Researcher: How does a nanobody cover a patch of greasy side chains without stranding the charged and polar groups around it? That is the problem at this site on the GTP-binding protein SAR1a, from lamiids.

The target sequence is: MAIVTESQQEHRVDVVVYLVDAYEKDRFAESKKELDALLSDEGLASVPFLILGKKIDILYAASEDELRYHLGLTGVTTGKGKVNLADSNVRPIEVFMCSIVRRMGYGDGFKWVSQYIN

The starting nanobody is: QVQLVESGGGLVQAGGSLRLSCAASGRNFSIFAMGWFRQAPGKEREIVGAIFWEDGSTYYADSVRGRVTISRDYAQNTVYLQMNSLKPEDTAVYYCAALARDLDDPLHPNVWHFYWGQGTQVTVSS

The predicted pose of the binder on its target:
């Protein structure tokens, strides 16, 4: 179900951020199930999704392509450039791999998704 | 629900310094990261940098690297942006942002959301 983000009665979710531990591969099926439920929620049909694959500094953590595959996002993600929401039925969805220890990925993900927040 | 309030903006001469503050408040929430974005007239909003709440590690955009420092007061849920060697190009509205979750959300307590402040104007004169 969508997050209620305003104090007013008319609520609109601006962005969904979904965090996935890239090392805990045995939980990818659970993550895919939860993500699929969010993506199929009609209240979120036009809401951009930022997927953050975290802990990529750990040896044998999943690659971006590997995470995309296991989450069912291969061919679904829309590119790390800007998608024109007015011209398409395409909901922006992208995966950014990140590491707090290596201080990488989070900034780029936040920069990308901020294009759709107003 | 999380509310963000910025302060510290104003007019400063080129080469000067300015410190922005942003306090997060709410009933029962968890912060993953807080940070700063800015928007100059006629330009897209851009990230300035962020601090990750658990370990205090920081990220800075290339355009400001070496000139800004982000720090936090963990106990008061407050983030700071110290800006030095300011240039006229730094003129913008600066927005505090937080990636946080509402722990009292009955349906999706584990879903993270961006919260935004109202913005504070920074003007750098030559």
């Amino acid at each position: 179900m969508a997050i209620v983000t305003e104090s007013q009665q008319e609520h609109r979710v601006d962005v969904v951020v979904y965090l996935v531990d890239a090392y805990e591969k045995d939980r990818f099926a659970e993550s895919k199930k939860e993500l699929d439920a969010l993506l199929s929620d009609e209240g979120l049909a036009s809401v951009p999704f930022l997927i953050l694959g975290k802990k990529i500094d750990i040896l044998y953590a999943a690659s971006e392509d590997e995470l995309r595959y296991h989450l069912g996002l291969t061919g679904v993600t829309t590119g790390k450039g800007k998608v024109n929401l007015a011209d398409s039925n395409v909901r922006p969805i992208e995966v950014f791999m990140c590491s707090i220890v290596r201080r990488m990925g989070y900034g780029d993900g936040f920069k990308w998704v901020s294009q759709y927040i107003n | 629900q999380v509310q963000l309030v910025e302060s510290g903006g104003g007019l400063v001469q080129a080469g000067g310094s300015l410190r922005l503050s942003c306090a997060a408040s709410g009933r029962n929430f968890s912060i993953f990261a807080m940070g700063w974005f800015r928007q100059a007239p006629g330009k897209e909003r851009e990230i300035v940098g962020a601090i990750f709440w658990e370990d205090g590690s920081t990220y800075y955009a290339d355009s400001v690297r070496g000139r800004v420092t982000i720090s936090r007061d963990y106990a008061q849920n407050t983030v700071y942006l110290q800006m030095n060697s300011l240039k006229p190009e730094d003129t913008a509205v600066y927005y505090c942002a937080a990636l946080a979750r509402d722990l009292d959300d009955p349906l999706h307590p584990n879903v993270w959301h961006f919260y935004w402040g109202q913005g504070t104007q920074v003007t750098v004169s030559s």

Modeller: Every structure and binding change here is a computed prediction, not an observation. Numbering runs sequentially along each chain, without an antibody scheme. At the start, the binder's Leu99 and Trp112, in CDR3, lie against the target's strand residues Val17 and Leu19. Its Ile47, Phe52 and Phe114 gather around the target's helical Phe110.

Researcher: If the binder carries F32P and Y59L, does its binding get stronger?

Modeller: No, predicted binding stays about the same, so we keep the start as the working design. In CDR1, Phe32 rests on the target's Leu19, Ile100 and Tyr106, whereas proline has no steady partner. In CDR2, Leu59 covers the target's Gly107 as tyrosine does. The pose shifts and the binder's Asn110 reaches the target's Tyr18, which may offset the loss.

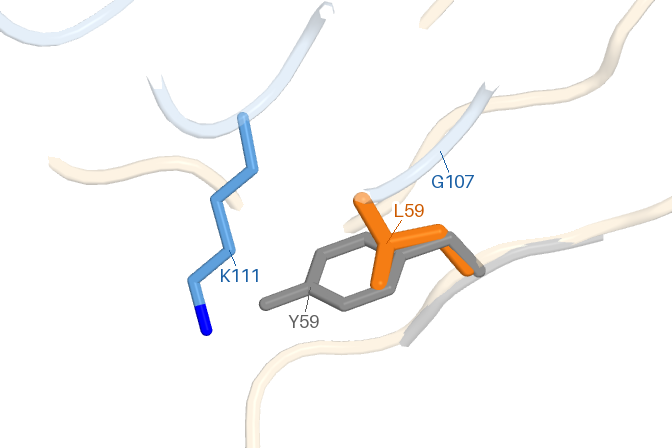
Y59L near the target's Gly107 and Lys111, with the old binder laid onto the new pose; in close-ups the old side chain is gray, the new one orange and target residues blue. Here and below, any dashes link polar atoms that lie close in one sampled model; some don't hold up in repeat predictions, and the text doesn't count them.

Researcher: Do F52E and L99H together sacrifice binding strength?

Modeller: Yes, predicted strength falls, and both are dropped. The binder's Phe52 normally meets the target's Tyr106 and Phe110, and its Leu99 meets Val17 and Phe110. This design has no reliable placement on the target. Polar groups probably suit that greasy surface poorly, but neither change can be singled out.

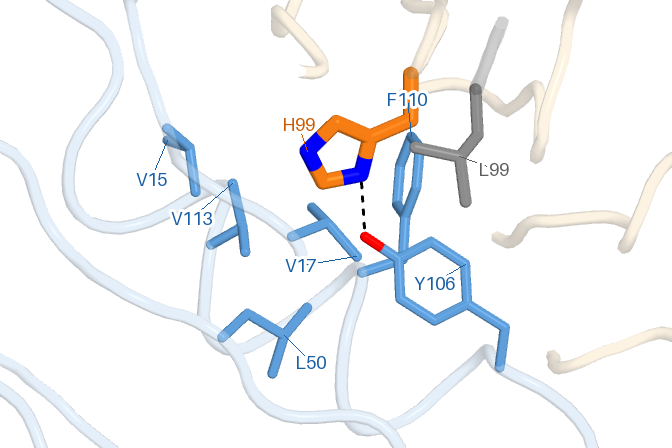
L99H with the target's Val15, Val17, Leu50, Tyr106, Phe110 and Val113.

Researcher: Does the pair L107E and W112Y tend to improve or spoil binding?

Modeller: It is predicted to improve it, and this becomes the working design. Both sit in CDR3. Trp112 only lies against the target's Leu19, while Tyr112 also covers Val17 and forms a backbone hydrogen bond with it. Glu107 grazes the target's Glu34, where leucine has no steady contact.

As the pose shifts, the binder's Ala50 meets the target's Phe110, and its Asn110 gains Tyr18 and a backbone bond to Leu19. CDR3 seems to pair with the target's strand, though the changes share the credit.

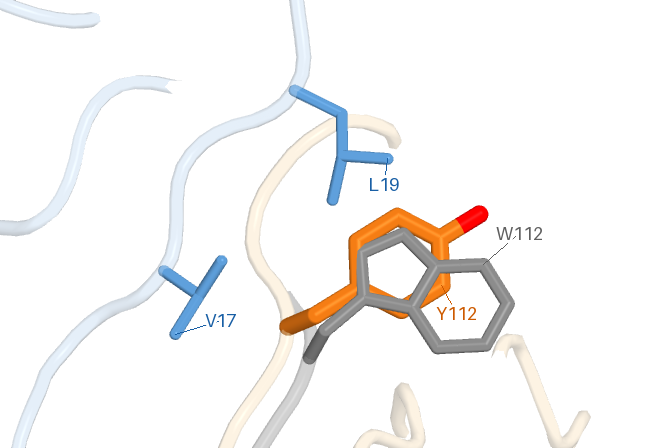
W112Y with the target's Val17 and Leu19.

Researcher: Is a design with F32S and Y112I better, worse or the same as the working design?

Modeller: Worse, by prediction, so it is set aside. Ser32 gives up phenylalanine's contacts with the target's Leu19 and Tyr106. Ile112 still touches the target's Val17 and Leu19 but lacks the backbone bond. In the shifted pose, the binder's Asp55 leaves the target's Ile100 and its Val111 leaves Tyr18. Either lost ring could be responsible.

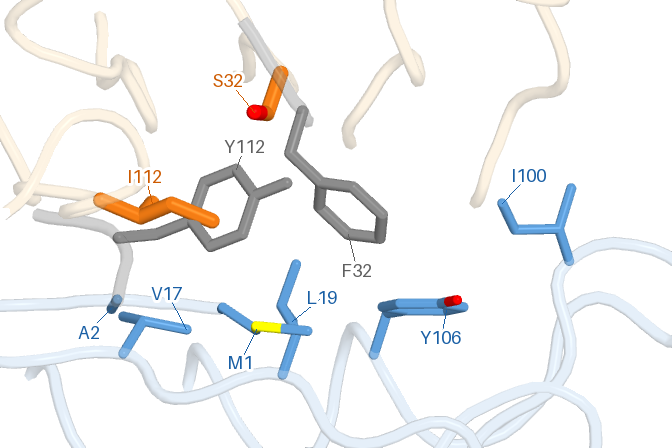
Y112I and F32S with the target's Met1, Ala2, Val17, Leu19, Ile100 and Tyr106.

Researcher: Does Y59H make the binder bind better?

Modeller: No, computed binding is about level, and Tyr59 stays. The pose moves, but histidine lies on the target's Gly107 just as tyrosine and leucine do. Glycine offers no side chain to fit around, which may explain the tolerance.

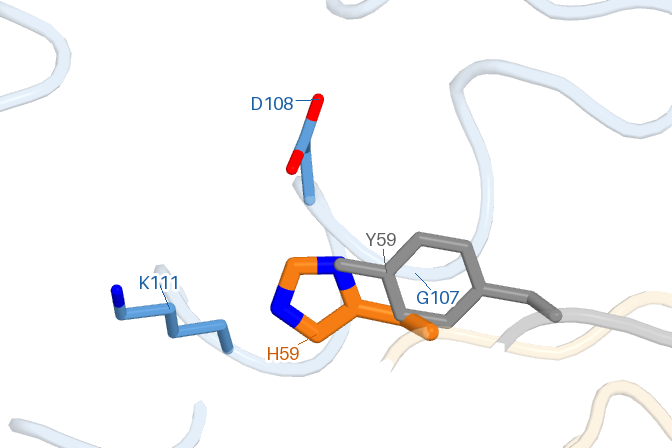
Y59H with the target's Gly107, Asp108 and Lys111.

Researcher: Is the version with P109R and Y112W a better binder than the working design?

Modeller: No, they are predicted to be on par, and neither change is kept. In CDR3, Arg109 forms a salt bridge with the target's Glu34, which proline only brushes. Trp112 touches the target's Val17 but loses Leu19 and the backbone bond. The pose shifts, costing the binder's Asn110 its bond to Leu19 and its Val111 the contact with Tyr18. Gain and loss may cancel.

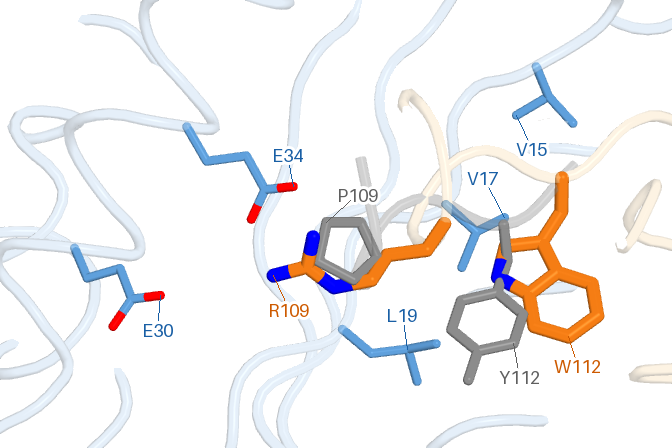
Y112W and P109R with the target's Val15, Val17, Leu19, Glu30 and Glu34.

Researcher: If the binder carries Y112F alone, does binding strengthen?

Modeller: No, it is expected to stay about the same, so Tyr112 remains. In a shifted pose, phenylalanine only skims the target's Val15, Val16, Val17 and Leu19, without the backbone bond, and the binder's Phe114 leaves Val15. These thinner contacts don't explain the level result.

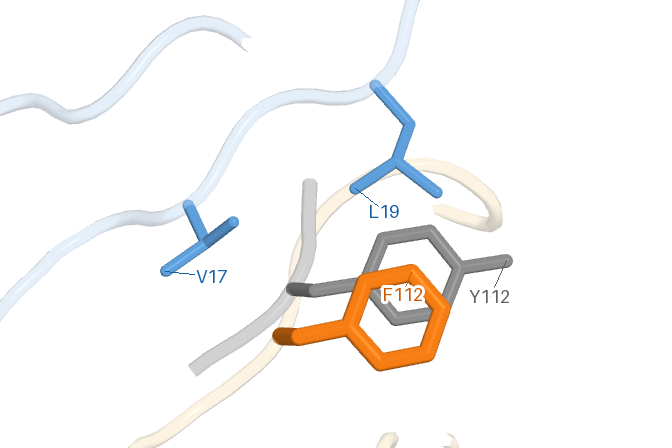
Y112F with the target's Val17 and Leu19.

Researcher: Does combining V111P with Y112F sacrifice strength?

Modeller: Yes, modelled binding weakens, and the pair is discarded. The binder's Val111 sits against the target's Tyr18 and Leu38, while proline finds no lasting contact. The pose shifts: Phe112 moves to the target's Ile3 and bonds to the backbone of Val4, and the binder's Asn110 loses Tyr18 and Leu19. Since Y112F alone is neutral, proline is the likely cause. It lacks a backbone NH and tends to disrupt strand pairing.

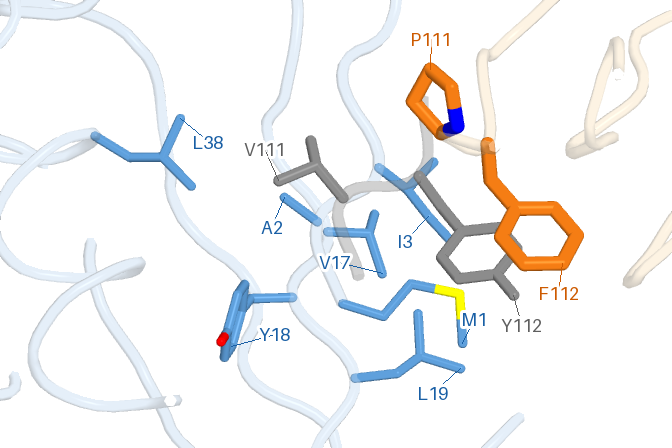
Y112F and V111P with the target's Met1, Ala2, Ile3, Val17, Tyr18, Leu19 and Leu38.

Researcher: Do F52N and P109E tend to improve or spoil binding?

Modeller: They seem to do neither in the prediction, so the working design stands. With the pose shifted, Asn52 retains the target's Tyr106 but loses Phe110. Glu109 trades proline's light touch on the target's Glu34 for a salt bridge with Arg27, yet also approaches Glu30. Attraction and repulsion may balance there.

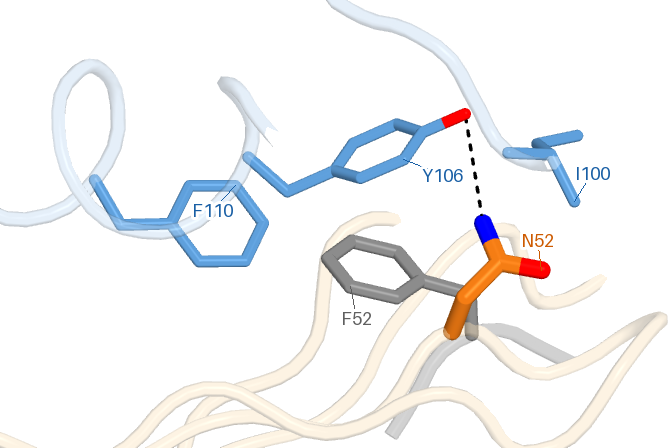
F52N with the target's Ile100, Tyr106 and Phe110.

Researcher: Is H113I better, worse or the same?

Modeller: Better, as modelled, and it joins the working design. In CDR3, His113 rests on the target's Val13, whereas isoleucine lightly touches Ile3, Val13, Val15 and Val16. The binder's His108 gains the target's Met1, while its Asp55 loses Ile100. A nonpolar, strand-favoring side chain plausibly suits these greasy neighbors better, though its contacts are faint.

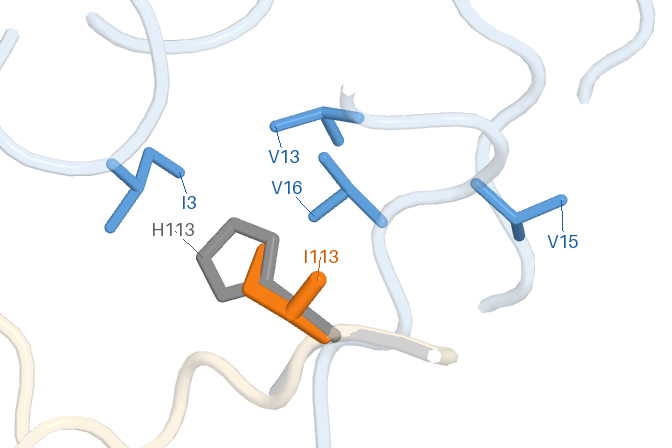
H113I with the target's Ile3, Val13, Val15 and Val16.

Researcher: With Ile113 in place, does Y112F make it bind better?

Modeller: No, predicted binding is again about the same, and we keep tyrosine. Both residues lie on the target's Leu19 and make the backbone bond to Val17, so the hydroxyl appears dispensable.

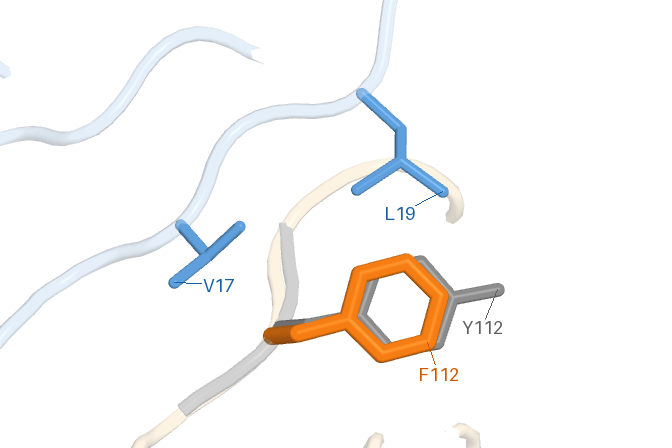
Y112F beside the target's Val17 and Leu19.

Researcher: Is the version with D55K and N110T a better binder?

Modeller: No, it is predicted to be far poorer, and is rejected. In the working design, Asp55 of CDR2 just grazes the target's Ile100, while Asn110 of CDR3 lies on Tyr18 and bonds to the backbone of Leu19. This design yields no trustworthy pose. Branched threonine might disturb the pairing, or the charge reversal might hurt, but I can't separate them.

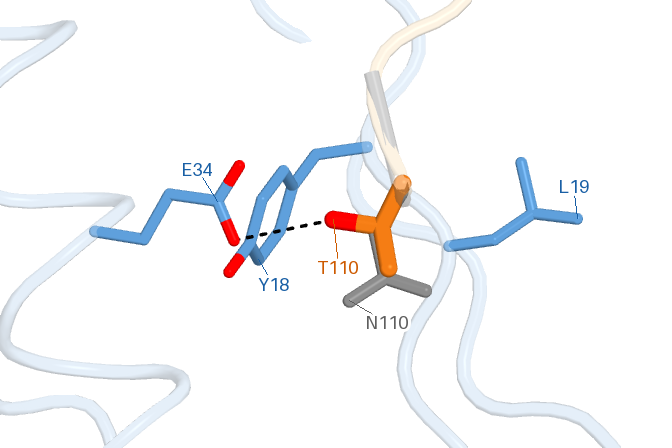
N110T with the target's Tyr18, Leu19 and Glu34.

Researcher: If the binder carries E107R, does binding get stronger?

Modeller: No, it is predicted to weaken instead, so Glu107 stays. Either side chain makes only glancing contact with the target's Glu34. Charge alone would suggest arginine, and the contacts don't account for the result.

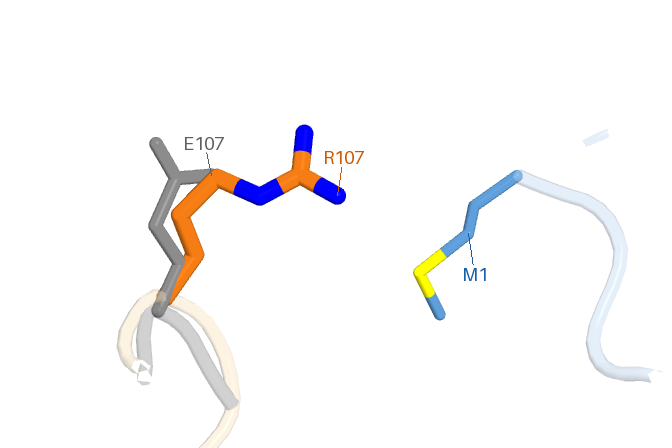
E107R with the target's Met1.

Researcher: Does F52G sacrifice binding strength?

Modeller: No, computed strength is preserved, though without a gain we retain Phe52. Its ring here covers the target's Ile100 and Tyr106, and glycine holds neither. The binder's Ile47 picks up the target's Gly107 and its Val111 picks up Leu38, perhaps compensating. The ring seems optional, so the earlier loss with F52E and L99H more likely reflects the added charge, the histidine or both.

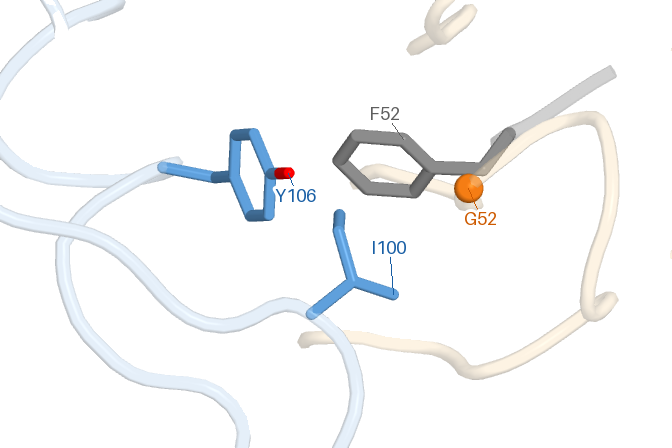
F52G with the target's Ile100 and Tyr106.

Researcher: Do D102N and N110R tend to improve or spoil binding?

Modeller: They improve predicted binding greatly, and both are carried forward. In CDR3, Asn102 hydrogen-bonds to the target's Thr5, where aspartate has no steady partner. Arg110 keeps asparagine's contact with the target's Tyr18 and backbone bond to Leu19. It also lies along Leu19, Glu30 and Ser31, forms salt bridges with Glu30 and Glu34, and hydrogen-bonds to Ser31, despite the target's Arg27 nearby.

Elsewhere, the binder's Phe32 trades the target's Ile100 for Leu52, and framework residues Phe37 and Arg45 gain Ile117 and Asn118, respectively. Arginine's reach from strand to acidic helix is an appealing explanation, but neither change is tested alone.

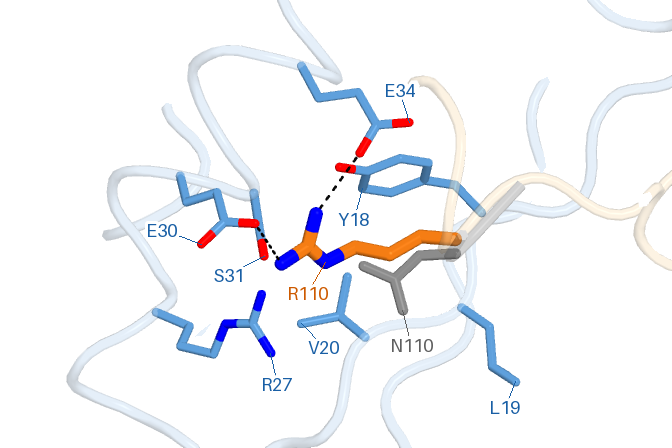
N110R with the target's Tyr18, Leu19, Val20, Arg27, Glu30, Ser31 and Glu34.

Researcher: Which design is best overall?

Modeller: This one, carrying D102N, L107E, N110R, W112Y and H113I. It is predicted to bind far better than the start, with a confidently modelled interface.

Its sequence is: QVQLVESGGGLVQAGGSLRLSCAASGRNFSIFAMGWFRQAPGKEREIVGAIFWEDGSTYYADSVRGRVTISRDYAQNTVYLQMNSLKPEDTAVYYCAALARNLDDPEHPRVYIFYWGQGTQVTVSS

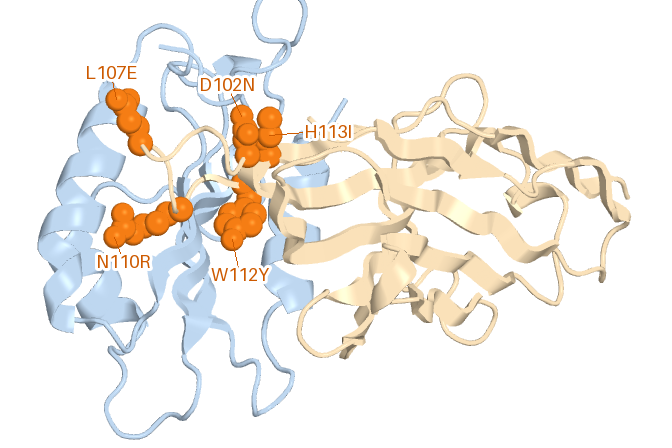
The whole final complex, with the target pale blue, the binder pale orange and side chains that differ from the start as orange spheres.

Researcher: So what does this target want from a binder?

Modeller: The predictions favor a CDR3 that pairs with the target's strand, with backbone bonds from binder position 110 to Leu19 and from 112 to Val17. Along that stretch they favor arginine at 110, reaching the target's Glu30 and Glu34, valine at 111, tyrosine or phenylalanine at 112, and isoleucine at 113. Asparagine at 102 accompanies the largest gain.

The binder's Phe32, Phe37, Ile47, Leu99 and Phe114 supply hydrophobic cover over the target's strands and the helix bearing Phe110, although their individual worth is untested. Binder positions 52 and 59 look tolerant, and designs with a salt bridge from 109 show no net gain.

The predictions argue against proline at 111 and arginine at 107. They also disfavor F52E with L99H, F32S with Y112I, and especially D55K with N110T, though only as pairs.